Side-chain requirements for a nanobody against a putative pre-16S rRNA nuclease

The target was a putative pre-16S rRNA nuclease from Bacteroidota. Its binding site combined strands with neighbouring helices and loops, and presented both hydrophobic and charged side chains.

Target sequence: MAKVLALDIGGRRTGMAETDPLAMMAFPLKTVDTGSLMAVLEEYVATEGTQTIVIGKPSIATDSTEIIDLWAAKIHKRWPIIEIVFVDEDFTSKEASQMLIMGGMKKSKRKEKGTLDKVAASLILERYLAMH

Starting nanobody (VHH) sequence: QLQLVETGGGLVKPGGSLRLSCVVSGFPIIIMYVAWVRQAPGKELEWVSDISAFRGITYYADSVKGRFTISTDNAKNTLYLQMSSLKPEDTAVYYCARALRPRTLNFDYWGQGTQVTVSS

Predicted structure:
Amino acid sequence: MAKVLALDIGGRRTGMAETDPLAMMAFPLKTVDTGSLMAVLEEYVATEGTQTIVIGKPSIATDSTEIIDLWAAKIHKRWPIIEIVFVDEDFTSKEASQMLIMGGMKKSKRKEKGTLDKVAASLILERYLAMH
Amino acid sequence: QLQLVETGGGLVKPGGSLRLSCVVSGFPIIIMYVAWVRQAPGKELEWVSDISAFRGITYYADSVKGRFTISTDNAKNTLYLQMSSLKPEDTAVYYCARALRPRTLNFDYWGQGTQVTVSS
Repeated sequence: MAKVLALDIGGRRTGMAETDPLAMMAFPLKTVDTGSLMAVLEEYVATEGTQTIVIGKPSIATDSTEIIDLWAAKIHKRWPIIEIVFVDEDFTSKEASQMLIMGGMKKSKRKEKGTLDKVAASLILERYLAMH
Repeated sequence: QLQLVETGGGLVKPGGSLRLSCVVSGFPIIIMYVAWVRQAPGKELEWVSDISAFRGITYYADSVKGRFTISTDNAKNTLYLQMSSLKPEDTAVYYCARALRPRTLNFDYWGQGTQVTVSS
């Protein structure tokens, strides 16, 4: 089985998370500039043989929905065989922040650029795993 | 911009058939969960059926099982609802909508609806 990849796509940054090869647990992977996302995906998909990409989306249409939809269509055009699954991302950034605070992460580390994005992506991926 | 446009509604006698169409533009239907929902006059919305276009997995409300068939034509970016053995209680405005997951009434985009009237 291939790892499942999750994306928390923002205008500037995209958080990434992945599963283990058996798709049982979710782990934060990294945060990238959204402008670099296609290049990052090219390398990741080629290396991992990705079959499923999970993308976080607001449950009600917002300005973010259009950006997310554009990226989903772009990914589908490039890899038509990869399944794209949308998952509710409502409140994942707030939840990620609370989890890091409760886990004792230093304030300087929590404020480091991209830390919340990749943790939020792992929460999106956990929501996917709970449904499947 | 995602748009959903329903057609195919009309007046039909009990026991008759209709096929509803929903043309999706601005987004590939194959990466959507798409649904038919309906609203009878003075009633709340009722989820009717949905499909994961990628997997071809379908779900139906008990009230329509065996009578309605949901399908997609991914090349035409179109969702269908084949309705047969229609009953007066199937009278409603039928909407197609995009969902995040199957069997939900939580939709981010809606069509404007098409009227189905089942009457003698």

All structures and binding outcomes described here were computed, and none was measured in the laboratory. Residues are numbered sequentially along each chain, without an antibody numbering scheme.

In the starting model, the binder's CDR1 lay against the target helix bearing D69, A72 and H76. In CDR2, F54 rested on target I81, I82 and E83, and R55 formed a salt bridge with E83. In CDR3, R98 paired with target D69, L100 lay against target K57, S59 and D88, and D108 met target A61. Each step modified the best design so far, termed the current lead.

The first step, R55->A/L100->I/D108->I, lowered predicted affinity. Alanine could not keep the salt bridge to target E83, while the isoleucines altered the shape facing target K57 and removed a charge beside target A61. The variant could not be placed reliably on the target, and no single change could be blamed.

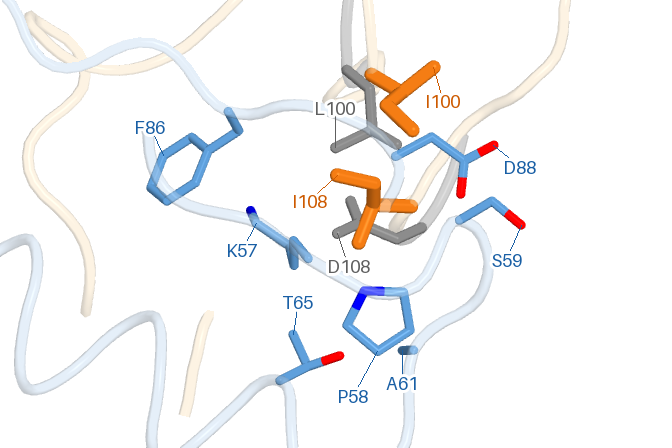
L100->I/D108->I laid onto the earlier pose near target K57, S59, A61 and D88, with old side chains in gray, new ones in orange and target residues in blue. Throughout, dashed lines are the polar contacts of just the one model drawn; only those that persist from model to model count as bonds in the text.

Modelled binding after F54->H/L100->E/D108->L moved downward relative to the current lead. No dependable arrangement of the complex emerged. Glutamate at binder position 100 would have brought a negative charge close to target D88, a plausible cost, although the smaller ring at 54 and the loss of aspartate at 108 came with it.

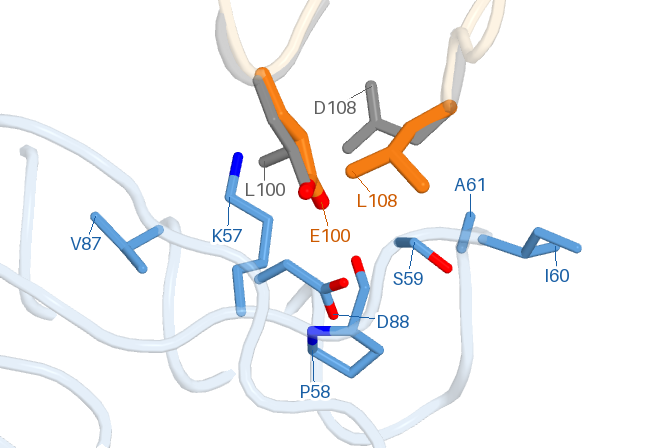
L100->E/D108->L laid onto the earlier pose beside target K57, S59, A61 and D88.

Following I57->A, the complex showed impaired binding in the prediction. This CDR2 isoleucine had made no persistent contact with the target, and the variant's placement was uncertain, so the contacts left the loss unexplained.

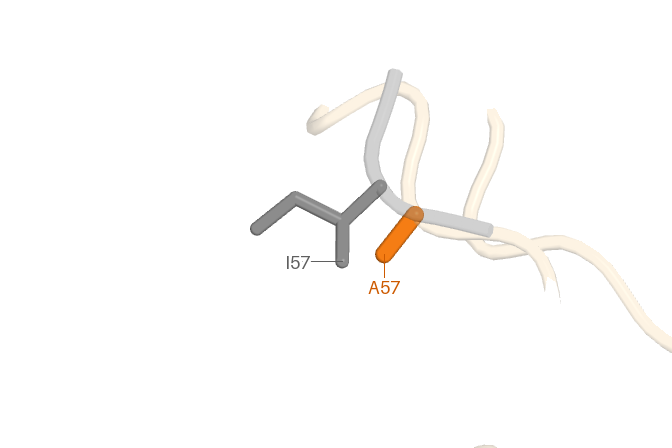
I57->A, with no target residue near enough to be drawn.

The computation placed I31->T/R55->Y/L100->R below the current lead. Threonine offered less hydrophobic surface to target A72, H76 and I84, tyrosine gave up the charge that paired with target E83, and arginine would have approached the similarly charged target K57. Any of these could have mattered, and there was no trustworthy pose to distinguish them.

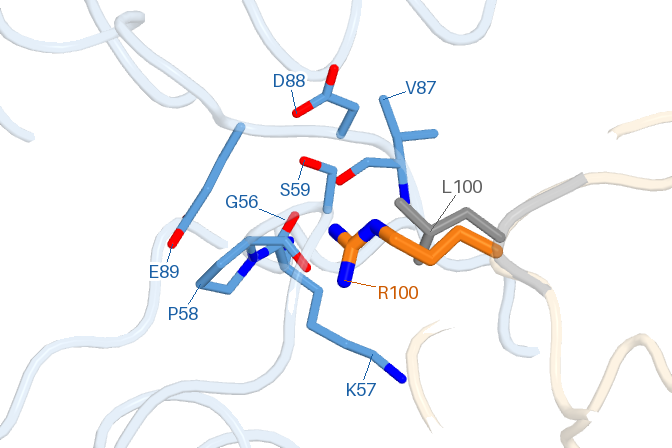
L100->R laid onto the earlier pose among target K57, S59, D88 and E89.

I30->S was expected to improve binding greatly. The CDR1 isoleucine had leaned on target H76, whereas serine formed a hydrogen bond with it. Elsewhere, binder F54 lost contact with target I81. A small hydroxyl group apparently suited the polar histidine ring better than a bulky hydrocarbon did, and this variant replaced the starting design as the current lead.

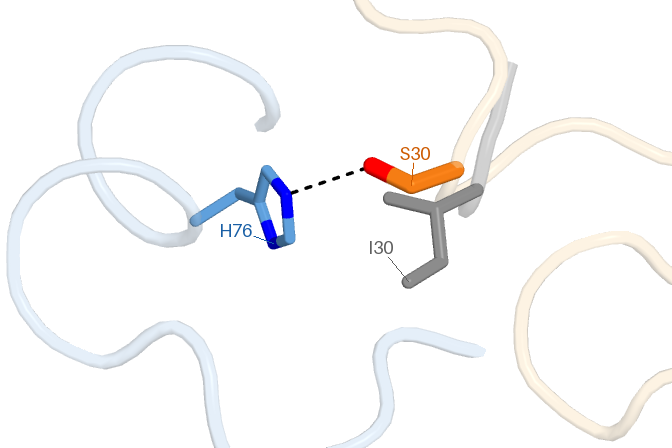
I30->S beside target H76.

With M32->G, predicted binding was sharply diminished. The CDR1 methionine had no regular partner on the target, and glycine only grazed target I84. Contacts were gained elsewhere, including a salt bridge from binder D108 to target K57, so the interface did not account for the decline. Removing the side chain may have loosened the binder's own packing.

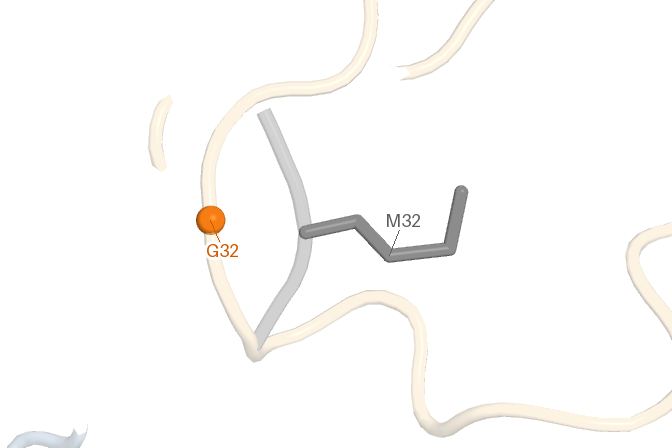
M32->G, with no target residue within drawing distance.

The CDR3 changes R101->G/P102->I/F107->L lowered predicted affinity. Binder R101 had brushed target D88, but neither G101 nor I102 engaged the target consistently, and L107 only skimmed target S59. Binder L100 also lost its packing against target D88, which may have contributed.

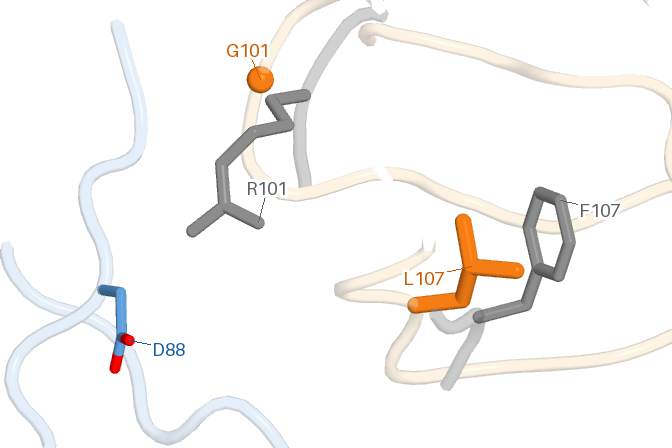
R101->G/F107->L near target D88.

According to the model, binding after M32->G/R101->G/P102->I moved upward. Binder G32 now formed a main-chain hydrogen bond with the backbone of target I84, while its neighbour Y33 lay on target V85 and hydrogen-bonded to target H132. Binder I31 reached target F86, G101 sat lightly by target F86 and M131, and I102 packed against M131 where proline had found no partner. Binder P28 and S30 lost their contacts with target H76.

Each of these changes had already appeared in a losing variant, which suggested that their effects depended on context. Removing long side chains from CDR1 and CDR3 together may have let the binder settle closer to the target strand. All three joined S30 in the current lead.

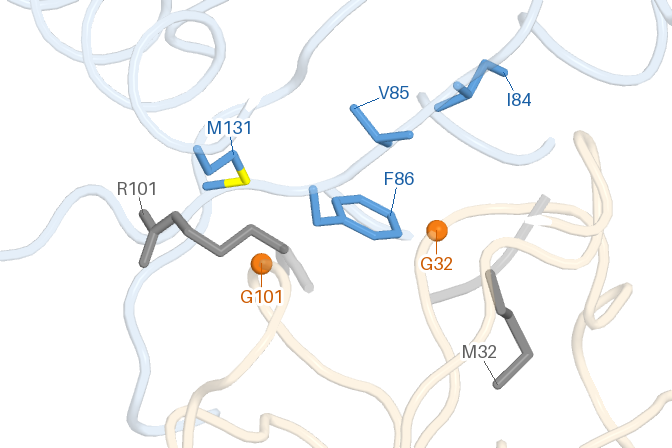
M32->G/R101->G near target I84, V85, F86 and M131, with the old binder laid onto the new pose.

Following I102->P/N106->L/F107->L, the complex showed weaker computed binding. The restored proline still met target M131, and binder position 107 remained marginal. Binder N106 had touched target S59 and D88, but leucine kept only D88, placing a nonpolar group by a carboxylate. Binder Y33 left target V85, and a backbone hydrogen bond that the current lead made between L100 and target D88 disappeared. The cost could not be assigned to one change.

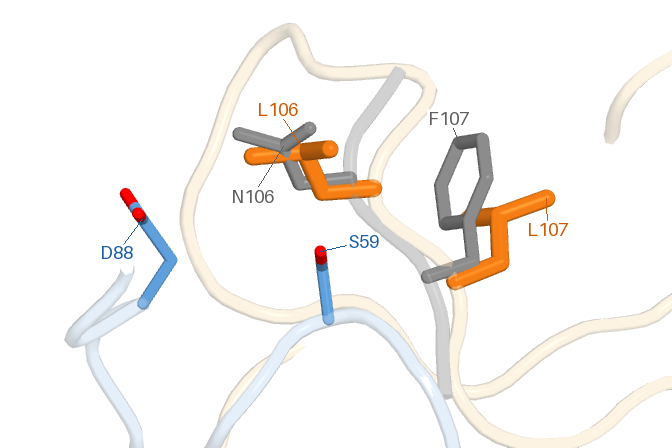
N106->L/F107->L beside target S59 and D88.

The prediction put G101->S far below the current lead. Serine pressed against target M131, which glycine had only approached, and binder I102 lost its own contact with that methionine. The backbone bond from binder L100 to target D88 also broke, although binder N106 gained a hydrogen bond to D88. Even a small side chain seemed enough to shift this part of CDR3.

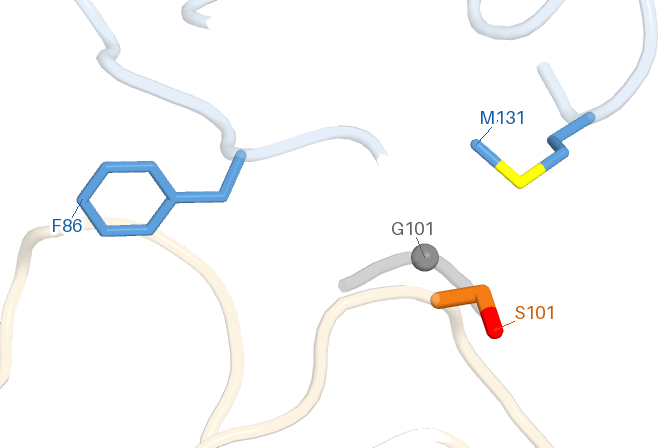
G101->S next to target F86 and M131.

V34->W was expected to strengthen binding. Neither residue at this CDR1 position made lasting contact with the target, so the larger ring presumably acted through the binder's internal packing. Binder S30 recovered its hydrogen bond to target H76, binder N106 gained one to target D88, and binder F27 met target F86. In exchange, binder L100 left target F86 and binder Y109 lost a hydrogen bond to target D69. W34 was carried forward in the current lead.

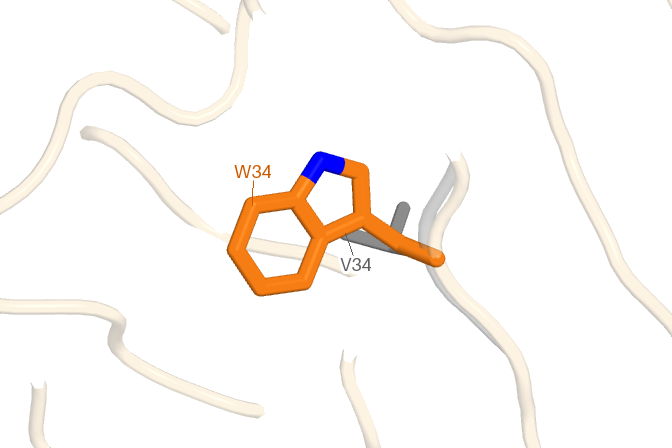
V34->W, with no target residue close enough to appear.

In the G32->E/S52->P/I102->L variant, modelled binding was greatly diminished. No credible pose was found. Glutamate added bulk and charge where binder G32 had bonded to the backbone of target I84, and proline removed the CDR2 hydroxyl available to target E83. Leucine beside target M131 was chemically the mildest change, but this step did not separate the three.

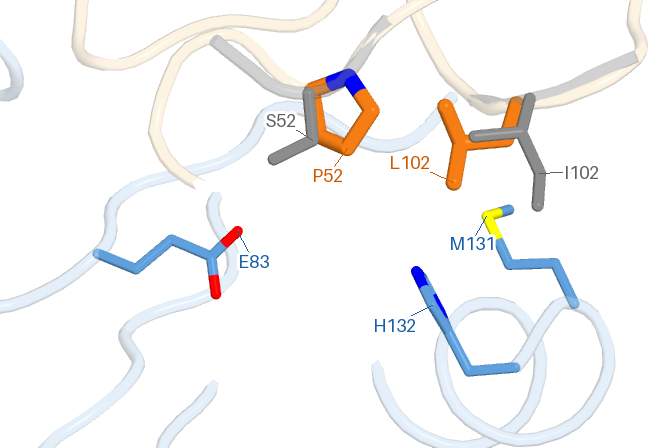
S52->P/I102->L laid onto the earlier pose near target E83, M131 and H132.

F54->R lowered predicted affinity by a wide margin. The phenylalanine had covered target I81, I82 and E83, and with arginine the binder had no well-defined position. Although arginine might have paired with target E83, a flexible charged chain was apparently a poor substitute for a ring on this partly hydrophobic patch.

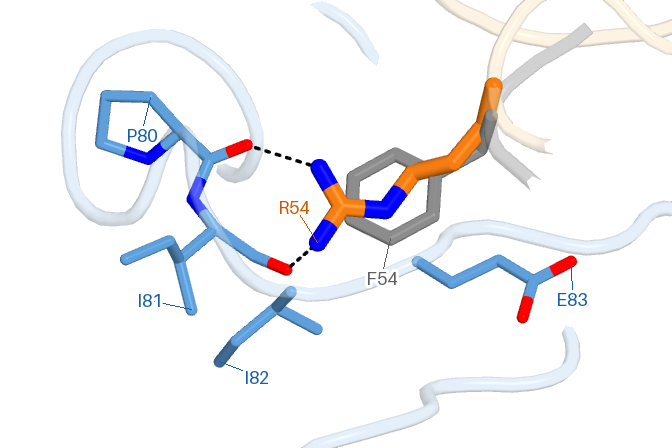
F54->R beside target P80, I81, I82 and E83.

Computed binding after F54->H moved neither clearly up nor down. Histidine kept the packing against target I81 and E83, gave up target I82 and added a hydrogen bond to the backbone of I81. Together with the arginine result, this suggested that a flat ring mattered more than hydrophobicity alone. The current lead retained F54.

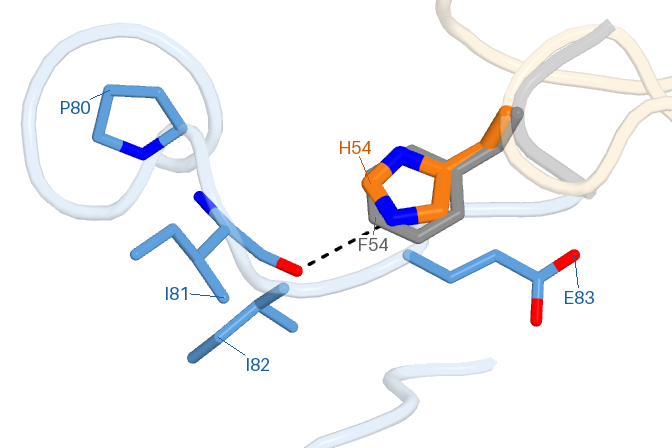
F54->H beside target P80, I81, I82 and E83.

Following L100->V, the complex showed poorer predicted binding. Valine still reached target K57 and S59 but lost both the packing and the backbone bond with target D88. Binder Y33 and S52 also let go of target V85 and E83, respectively. The shorter, beta-branched side chain appeared to seat the binder less well, despite new contacts from binder I102 to target V85 and Y128.

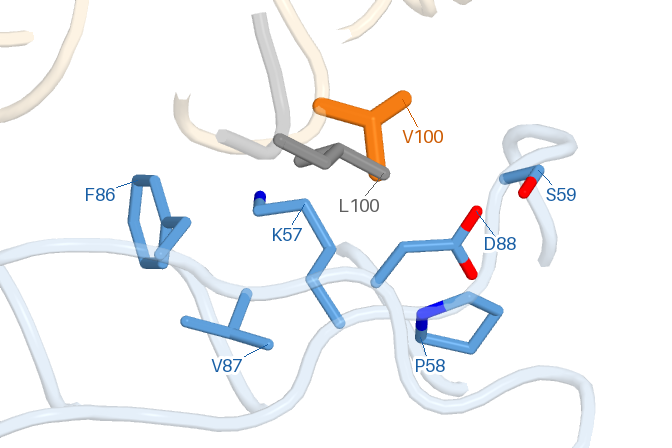
L100->V among target K57, S59, F86 and D88.

The model placed I102->L about level with the current lead. Leucine rested on target M131 as isoleucine had. Binder Y33 and R103 gained contacts with that methionine, the latter a hydrogen bond to its backbone, but these brought no clear advantage and I102 was kept.

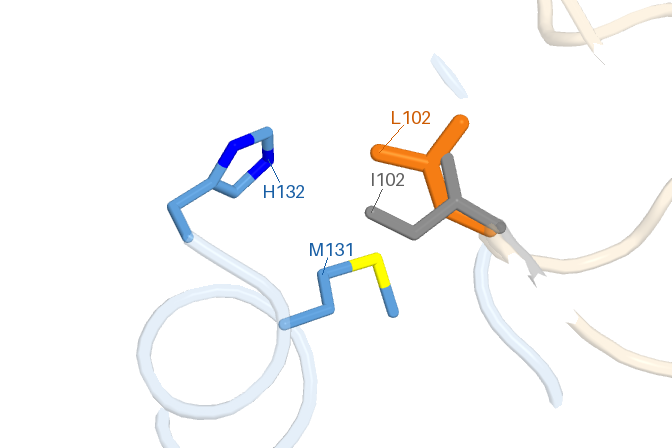
I102->L near target M131 and H132.

I102->V was expected to leave binding essentially as it was. The smaller valine preserved the contact with target M131, implying that several aliphatic shapes could fit against this flexible side chain. The current lead was unchanged.

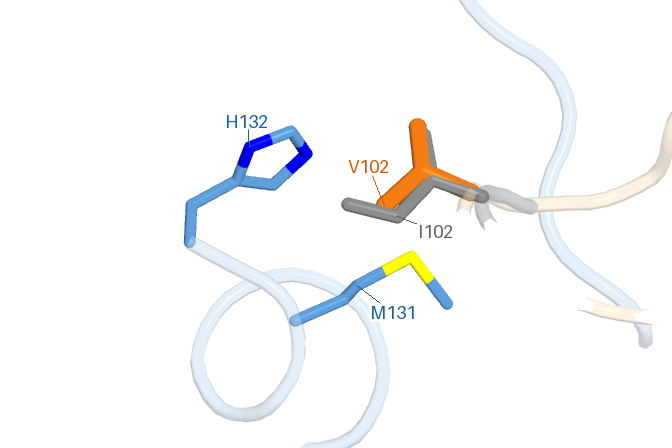
I102->V near target M131 and H132.

With L100->Q, predicted binding was severely diminished. Glutamine hydrogen-bonded to the backbone of target P58 and S59 but abandoned target K57 and D88. The backbone bond between binder G32 and target I84 was lost too, as were the contacts of binder Y33 with target V85 and binder S52 with target E83. Satisfying the polar amide may have drawn the binder away from the strand.

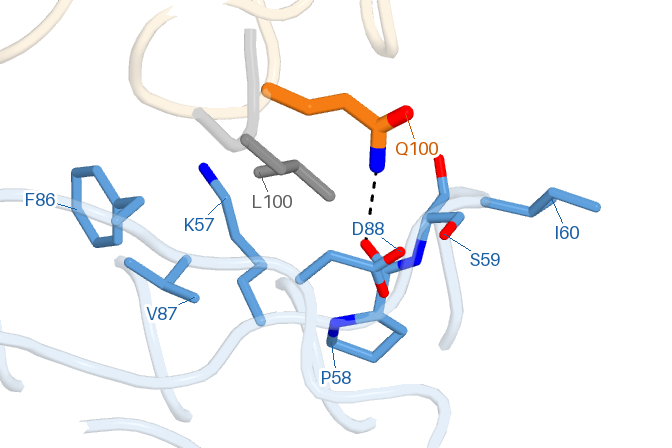
L100->Q among target K57, P58, S59 and D88.

The best design overall therefore carried I30->S/M32->G/V34->W/R101->G/P102->I. It was predicted to bind far better than the starting nanobody, and its interface was modelled with confidence.

Final sequence: QLQLVETGGGLVKPGGSLRLSCVVSGFPISIGYWAWVRQAPGKELEWVSDISAFRGITYYADSVKGRFTISTDNAKNTLYLQMSSLKPEDTAVYYCARALGIRTLNFDYWGQGTQVTVSS

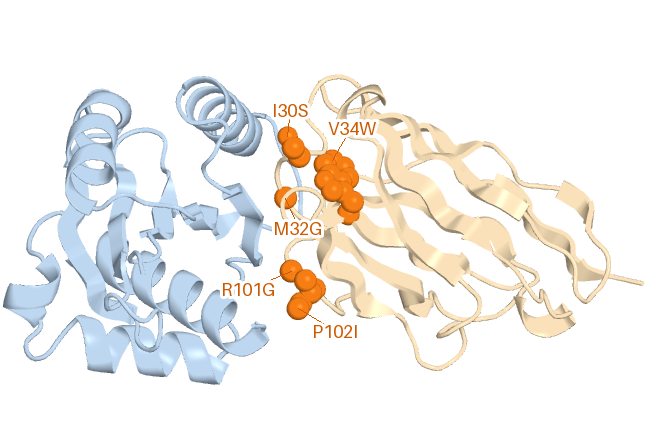
The whole final complex, with the target in pale blue, the binder in pale orange and side chains that differ from the start as orange spheres.

The predictions favored a binder that followed the target strand from E83 to D88, with backbone hydrogen bonds from binder G32 to target I84 and from binder L100 to target D88. Leucine was the preferred side chain at 100. Glycines at binder positions 32 and 101 were favored together, in the company of an aliphatic residue at 102, where isoleucine, leucine and valine served similarly against target M131. The models also favored a small polar residue at 30 facing target H76, tryptophan at 34 behind the interface, and phenylalanine or histidine at 54. Hydrophobic packing by binder F27, I31 and Y33, and polar contacts from binder S52 and R55 to target E83 and from binder R98 to target D69, supported the interface, although none of these residues was tested alone. The changes to avoid, by these predictions, were a shorter or polar residue at 100, even a side chain as small as serine in place of G101, arginine at 54, and glycine at 32 without the accompanying CDR3 changes.